The target is a bacterial UspA domain-containing protein.

Target sequence: MKILLPVDGSEHALRAARHVAAMGEYLAGPPTVLLLNVQPPVASGLVRRFLSQEALDGYYRDEARAALEPVETILAASGMRAESHVVVGDIAATIAEFAASHGCDQIVMGTRGLGGVKGALLGSVASEVLHLADRPVLLVK

Starting binder sequence: GKKFYYKAVVTNTKGEEQVFDLKNLDEVLDLFDDFKDDDVFITIYVYDVDATDGIPDYIVAGRDMFIQQMILQLIFIENQ

Here is the predicted structure of the unmutated complex.
């Protein structure tokens, strides 16, 4: 079993990670977990003229590490194998495409992320993933 | 979480929705059996019976071809 676990540094992502860790203890064989952090592209042509690609890559790397490290810690403590990936792109579309292209059996993610609206049932990324994915989706509150 | 009740939304290829209030996992399984091979998208909202905020603890969603995977998720949720 191969599980896609998108992470964005939010508390919701951490709860989803804990759910996946508990699944690993329940399953007869440990699943493979693909961790995915999607960074929205810095699109400003003006910004890109003043920043080297090296500086921009450093920014993406640092943001991605902040989101990935807490989840990697949770999964490692449960003995699960995780492979971390960082992709620059549109968040929901990248999640759906990554699940398909990497042969993921399901997507497990939080119902909301960093920018969640208080009182809202579902974050915009989660809502879009439900519409775009051709794989089963589990959302965790 | 401990005891759950469920809401199912079944959407056909024309975008028409059917909504079901389901008391337990057995009723969800009956719904899956009714809709297998019907070319539908199924969304299962999983509610804690003790919650007062109306927010589901989990949402399990997929096309009818993925019913087996959705069942495994729901069984795991029930056993937590």
């Amino acid at each position: 079993m191969k599980i896609l676990l998108p992470v964005d540094g939010s508390e919701h992502a951490l709860r989803a990670a804990r759910h996946v860790a508990a699944m690993g203890e329940y399953l007869a064989g440990p699943p493979t977990v693909l961790l995915l952090n999607v960074q929205p592209p810095v699109a400003s042509g003006l910004v890109r003229r003043f920043l080297s690609q090296e500086a921009l890559d450093g920014y993406y790397r640092d943001e991605a590490r902040a989101a990935l490290e807490p989840v990697e810690t949770i999964l490692a403590a449960s003995g699960m194998r995780a492979e971390s990936h960082v992709v620059v792109g549109d968040i929901a579309a990248t999640i759906a495409e990554f699940a398909a292209s990497h042969g993921c059996d399901q997507i497990v993610m939080g119902t909301r992320g960093l920018g969640g609206v208080k009182g809202a049932l579902l974050g915009s990324v989660a809502s879009e993933v439900l519409h775009l994915a051709d794989r089963p989706v589990l959302l965790v509150k | 979480g401990k005891k759950f009740y469920y809401k199912a939304v079944v959407t056909n290829t024309k975008g028409e929705e059917q909504v079901f209030d389901l008391k337990n996992l057995d009723e969800v399984l009956d719904l899956f059996d009714d809709f297998k091979d019907d070319d539908v998208f199924i969304t299962i909202y999983v509610y804690d019976v003790d919650a007062t905020d109306g927010i589901p603890d989990y949402i399990v969603a997929g096309r009818d071809m993925f019913i087996q995977q959705m069942i495994l998720q729901l069984i795991f949720i029930e056993n937590q």

All structures and binding effects described here are computed predictions, not measurements.

The binder with K3N is predicted to match the running best, which for now is the starting design. Position 3 lies in a loop, and neither lysine nor asparagine makes a lasting contact with the target from there. The substitution is not kept.

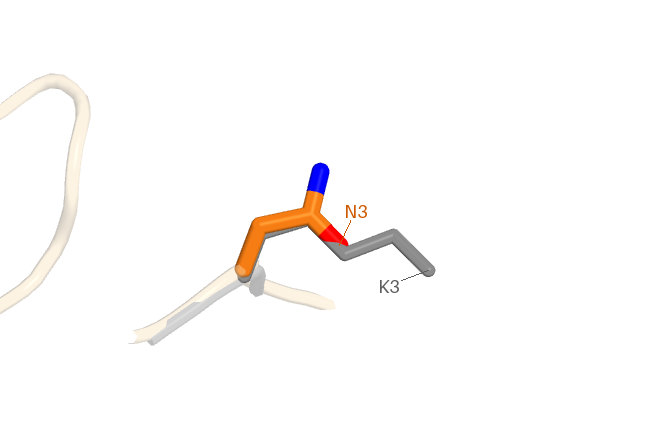
Close-up of K3N, with the old side chain in gray and the new one in orange; target residues, blue in these views, are too distant to appear here. Dashes in these pictures mark polar contacts in a single prediction; the text follows the consensus of the predictions, so the two can differ.

A61F and Q73K, when placed together in the running best, shift predicted binding very unfavorably. The binder's A61, on strand 4, normally forms a backbone hydrogen bond with target V137, while its Q73, on helix 2, hydrogen-bonds to target Q106 and rests against L138. The altered binder has no reliable modelled placement, so its contacts cannot show which substitution is responsible. Both are dropped.

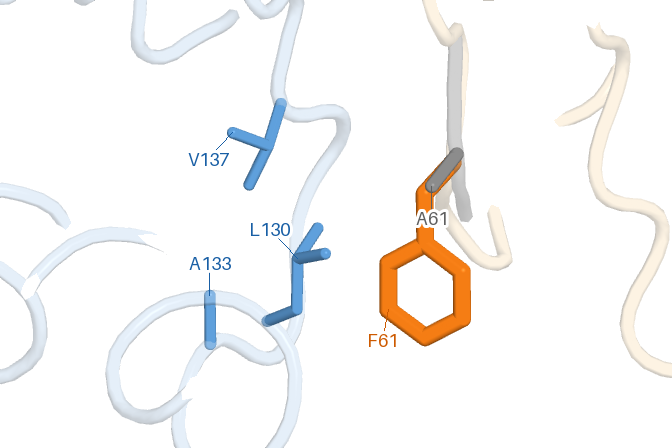
Close-up of A61F with target residues L130, A133 and V137.

Bearing the I77L substitution, the binder is predicted to bind the target less strongly. On helix 2, isoleucine only grazes target H19 and L138, and leucine grazes H19 alone. Such faint contacts do little to explain the decline, and the starting design stays.

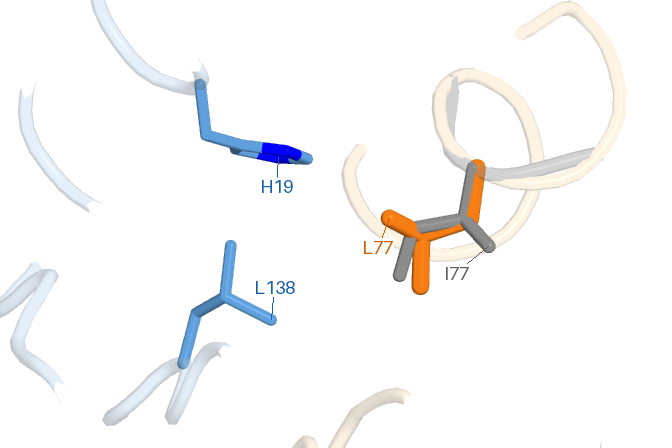
Close-up of I77L with target residues H19 and L138.

The binder with I59Y and F66M is predicted to underperform the running best by a wide margin. Its I59, on strand 4, packs against target L122 and L139 and shares a backbone hydrogen bond with L139. Its F66, on helix 2, lies over target D134, R135 and P136. With both replaced, no dependable complex emerges. Tyrosine may suit the leucine patch poorly, or methionine may be a poor stand-in for a flat ring, but the effects cannot be separated. Neither is kept.

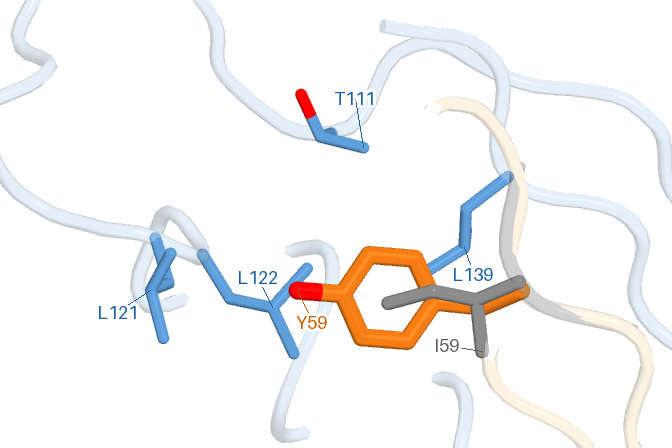
Close-up of I59Y with target residues T111, L121, L122 and L139.

I77R, when placed in the running best, leaves predicted binding about where it was. Where isoleucine hardly reaches the target, the longer arginine hydrogen-bonds to target H19 and packs against H19 and Y26. The binder also shifts: its F66, I67 and M70 gain contacts with target M1, P136 and Q106, respectively, while its F66, Q73 and F76 lose those with target R135, Q106 and H19. Gains and losses plausibly cancel, and the candidate is set aside.

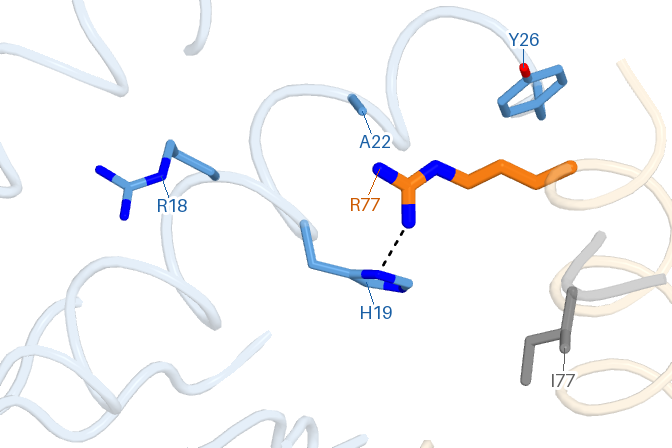
Close-up of I77R, with the old binder overlaid on the new pose, showing target residues R18, H19, A22 and Y26.

Bearing the P56E substitution, the binder is expected to bind much less strongly. Proline, in the loop before strand 4, sits against target L121, whereas glutamate gives up that contact and only brushes target K141. The cost probably reflects lost nonpolar packing, and perhaps lost stiffness at the entrance to the strand. Proline stays.

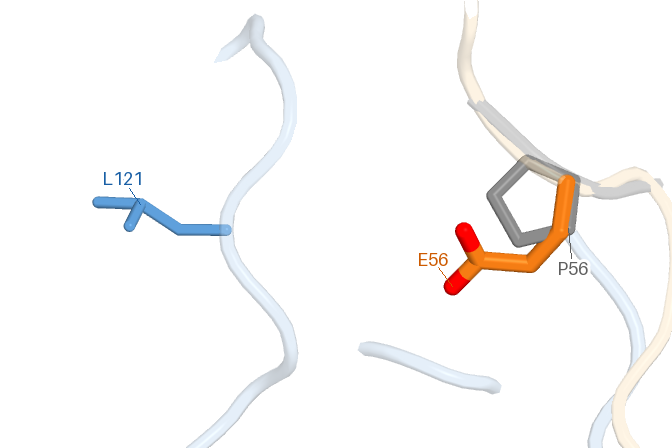
Close-up of P56E with target residue L121.

The binder with A61L falls far short of the running best in predicted binding. Alanine pairs through its backbone with target V137, but the leucine version cannot be placed on the target with confidence. That leaves no new contacts to explain the loss, and alanine is retained.

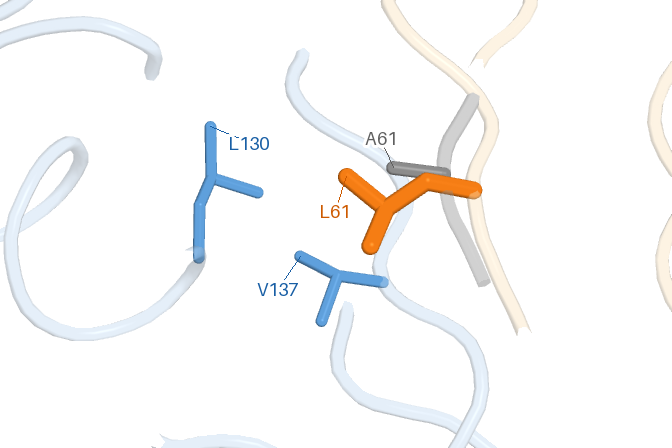
Close-up of A61L with target residues L130 and V137.

A61F, when placed alone in the running best, leaves computed binding essentially unchanged. Phenylalanine preserves the backbone hydrogen bond to target V137 and adds packing against L130 and V137, yet brings no clear benefit and is not kept. Bulk alone therefore cannot explain the leucine result. This candidate also suggests that the earlier loss with A61F and Q73K arises from the lysine or from the combination.

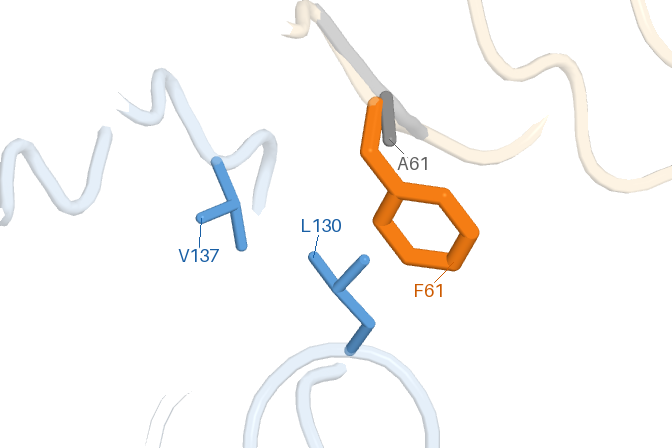
Close-up of A61F with target residues L130 and V137.

Bearing the F41Y and L74M substitutions, the binder is predicted to bind the target more strongly. On strand 3, either ring at position 41 only skims target L130. On helix 2, leucine 74 has no steady partner, but methionine reaches target H19. The binder resettles, bringing its M70 onto target Q106 and P136 and moving its F66 from target R135 to M1. Its Q73 loses the hydrogen bond to target Q106, and its F76 leaves target H19. The flexible methionine may help seat the helix, although neither substitution is tested alone. Both enter the running best.

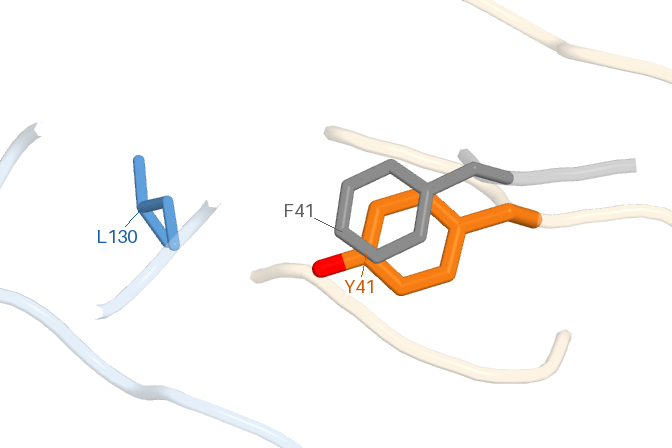
Close-up of F41Y with target residue L130.

The binder with Y58I is predicted to underperform the running best severely. From strand 4, tyrosine spans target H19, L138 and V140. Isoleucine keeps L138 and V140 but misses H19, and the binder's F66 and M70 lose their newly gained contacts. The long aromatic side chain seems to bridge the target's strand and helix in a way that isoleucine cannot, and it stays.

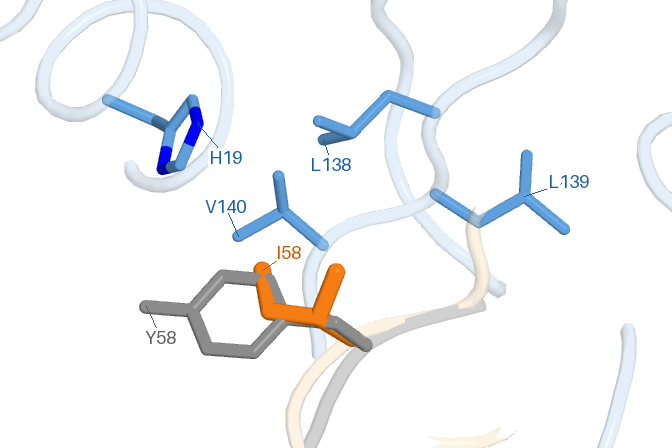
Close-up of Y58I with target residues H19, L138, L139 and V140.

I77L, when placed in the current running best, favorably shifts predicted binding and is carried forward. In the resettled pose, isoleucine and leucine both pack against target A22, M23 and Y26. The partners alone do not explain the gain, though leucine's different branching may fit this surface better. The same substitution is unfavorable in the starting design, where position 77 hardly meets the target, so its value evidently depends on the surrounding design.

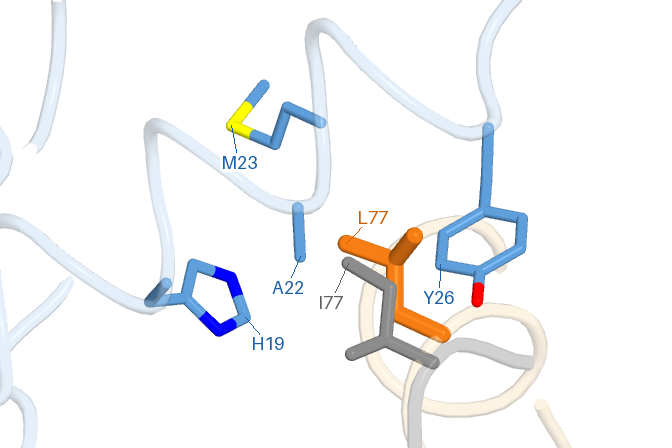
Close-up of I77L with target residues H19, A22, M23 and Y26.

Bearing the I59L substitution, the binder is modelled as binding far less strongly. The backbone hydrogen bond and packing with target L139 survive, but the side chain trades target L122 for L130. Isoleucine branches close to the backbone, which generally suits a strand and may also aim it at L122 here. Equal size and similar hydrophobicity are apparently not enough, and isoleucine is retained.

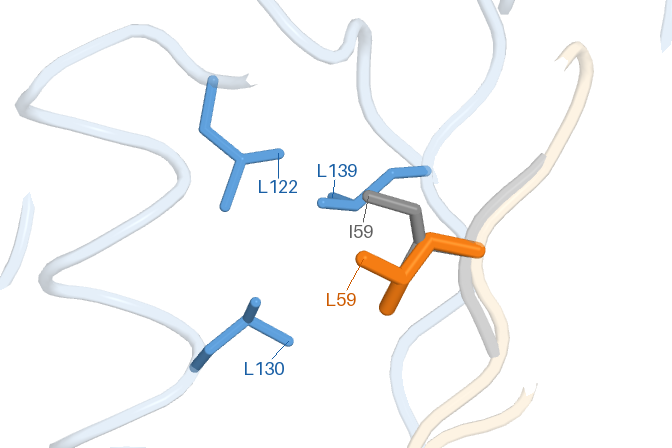
Close-up of I59L with target residues L122, L130 and L139.

The binder with Y58S and M65A trails the running best by a large predicted margin. Serine only grazes target L138, L139 and V140 and lacks tyrosine's reach to H19. Position 65, on helix 2, has no lasting target contact in either form. The pose moves, and the binder's I55 and D57 lose their packing and salt bridge with target K141, while its I67 leaves target P136. New contacts from binder R63, Q69 and Q73 do not compensate. Given the Y58I result, losing tyrosine is the likelier cause, though it is not isolated here. Both substitutions are discarded.

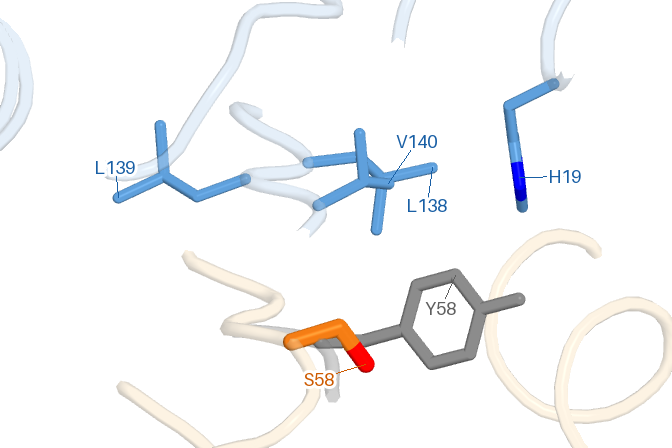
Close-up of Y58S with target residues H19, L138, L139 and V140.

V60W, when placed in the running best, causes a large unfavorable shift in predicted binding. Valine, on strand 4, lightly touches target V137 and L138, while tryptophan presses against P136 and L138. The binder's I59 gains target L121, but its L77 loses target Y26. The large ring may disturb how strand and helix sit together on the target, despite the added local contact. Valine stays.

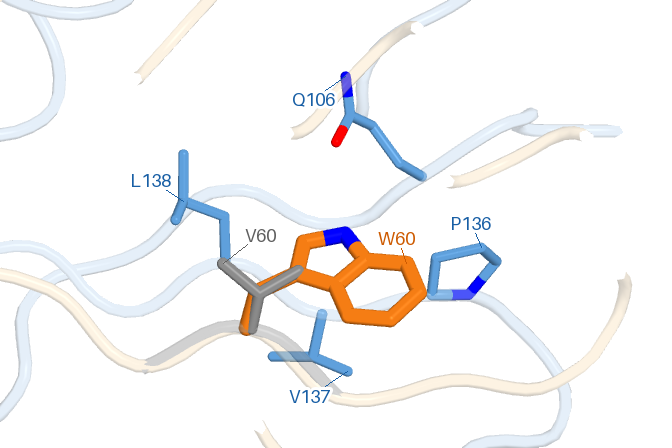
Close-up of V60W with target residues Q106, P136, V137 and L138.

Bearing the L77F substitution, the binder is expected to bind with roughly unchanged strength. Leucine meets target A22, M23 and Y26, whereas phenylalanine meets only Y26. Contact between the aromatic rings may make up for the narrower footprint. The running best keeps leucine.

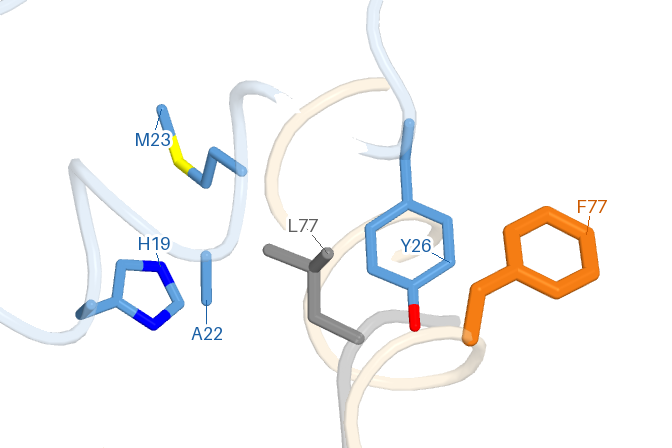
Close-up of L77F with target residues H19, A22, M23 and Y26.

The binder with M70E and E78M is predicted to outbind the running best. Both positions are on helix 2. Glutamate at 70 gives up methionine's packing against target Q106, P136 and L138. At 78, a glutamate with no steady partner becomes a methionine lying across target H19, A22, M23 and Y26, and the binder's M74 also gains target Y26. Covering this largely nonpolar helix face plausibly outweighs the contacts surrendered, but the gain can be assigned only to the pair. Both are carried forward.

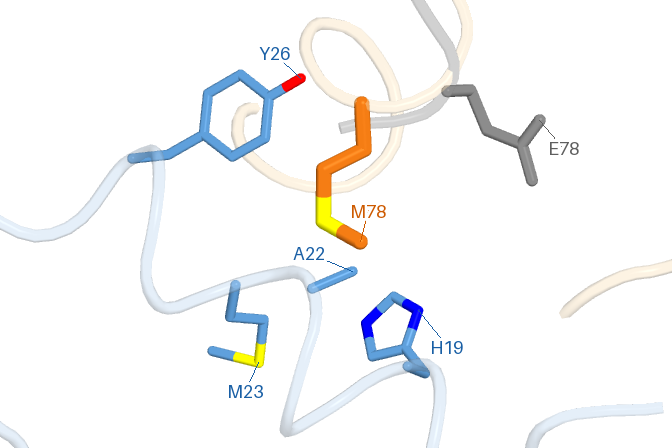
Close-up of E78M with target residues H19, A22, M23 and Y26.

D57Y and M74Y, when placed in the running best, sharply weaken predicted binding. On strand 4, tyrosine 57 keeps the backbone hydrogen bond to target K141 but replaces aspartate's salt bridge with simple packing. At 74, methionine covers target M23, Y26 and L27, while tyrosine keeps only M23 and hydrogen-bonds to Q106. The binder's I67 also gains target D105. The lost charge pair, the lost nonpolar coverage or both could account for the drop, and neither substitution is kept.

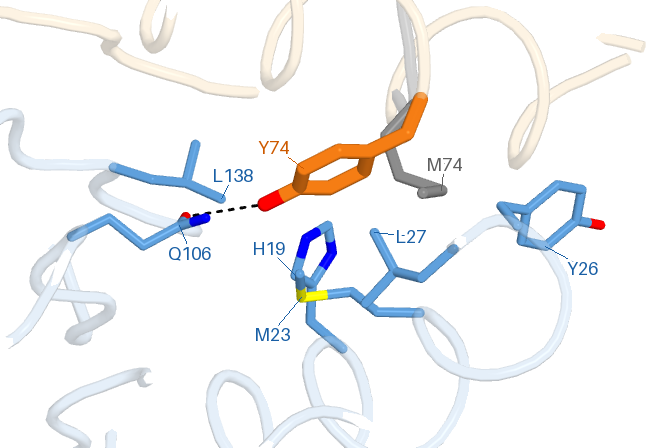
Close-up of M74Y with target residues H19, M23, Y26, L27, Q106 and L138.

Bearing the M78R substitution, the binder is predicted to bind about as strongly as before. Arginine still packs against target H19 and A22 and adds a hydrogen bond to H19, but it loses M23 and Y26. Elsewhere, the binder's I67 picks up target D105. The new polar interaction may offset the lost packing, and methionine stays.

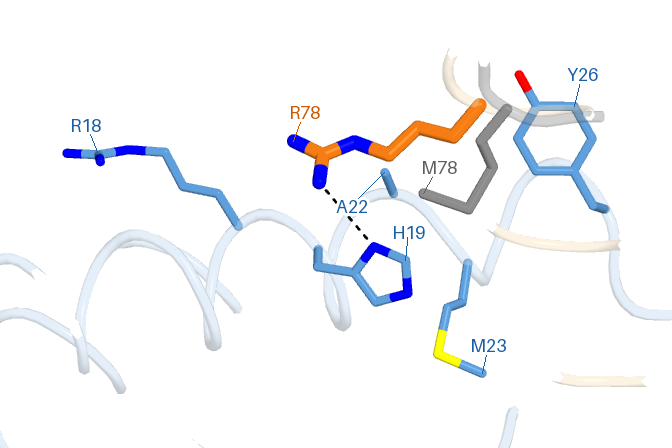
Close-up of M78R with target residues R18, H19, A22, M23 and Y26.

The best design overall carries F41Y, M70E, L74M, I77L and E78M. It is predicted to bind far better than the starting design, and its interface is modelled with confidence.

Final binder sequence: GKKFYYKAVVTNTKGEEQVFDLKNLDEVLDLFDDFKDDDVYITIYVYDVDATDGIPDYIVAGRDMFIQQEILQMIFLMNQ

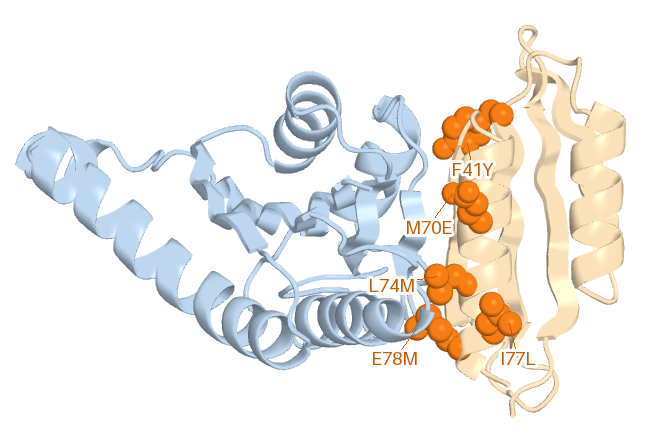
The whole final complex, with the target in pale blue, the binder in pale orange and the side chains that differ from the start as orange spheres.

Against this target, the predictions favor a binder that pairs one strand with the target's C-terminal strand and lays a helix alongside. Binder positions 57, 59 and 61 form backbone hydrogen bonds with target K141, L139 and V137, respectively. The favored side chains along this stretch are proline at 56 against target L121, tyrosine at 58 across target H19, L138 and V140, and isoleucine at 59 against target L139. Aspartate at 57 supplies a salt bridge to target K141, and tyrosine at 41 hydrogen-bonds to the backbone of target L130 in the final model, although neither contribution is isolated.

On the binder's helix, the predictions favor nonpolar side chains facing target H19, A22, M23, Y26 and L27: methionine at 74 and 78, and leucine at 77. There is some latitude, since phenylalanine at 77 or arginine at 78 does about as well. The binder's I67 and I71 complete the interface over target P136, Q106 and L138.

The predictions disfavor glutamate at binder position 56, smaller residues at 58, tryptophan at 60, and leucine at either 59 or 61, even though 61 accepts phenylalanine as well as alanine. Lysine at 73 and tyrosine at 57, 59 or 74 are suspect, but only from paired substitutions. Overall, they favor preserving the strand and the loop leading into it while refining the helix's fit in the pose the binder currently adopts.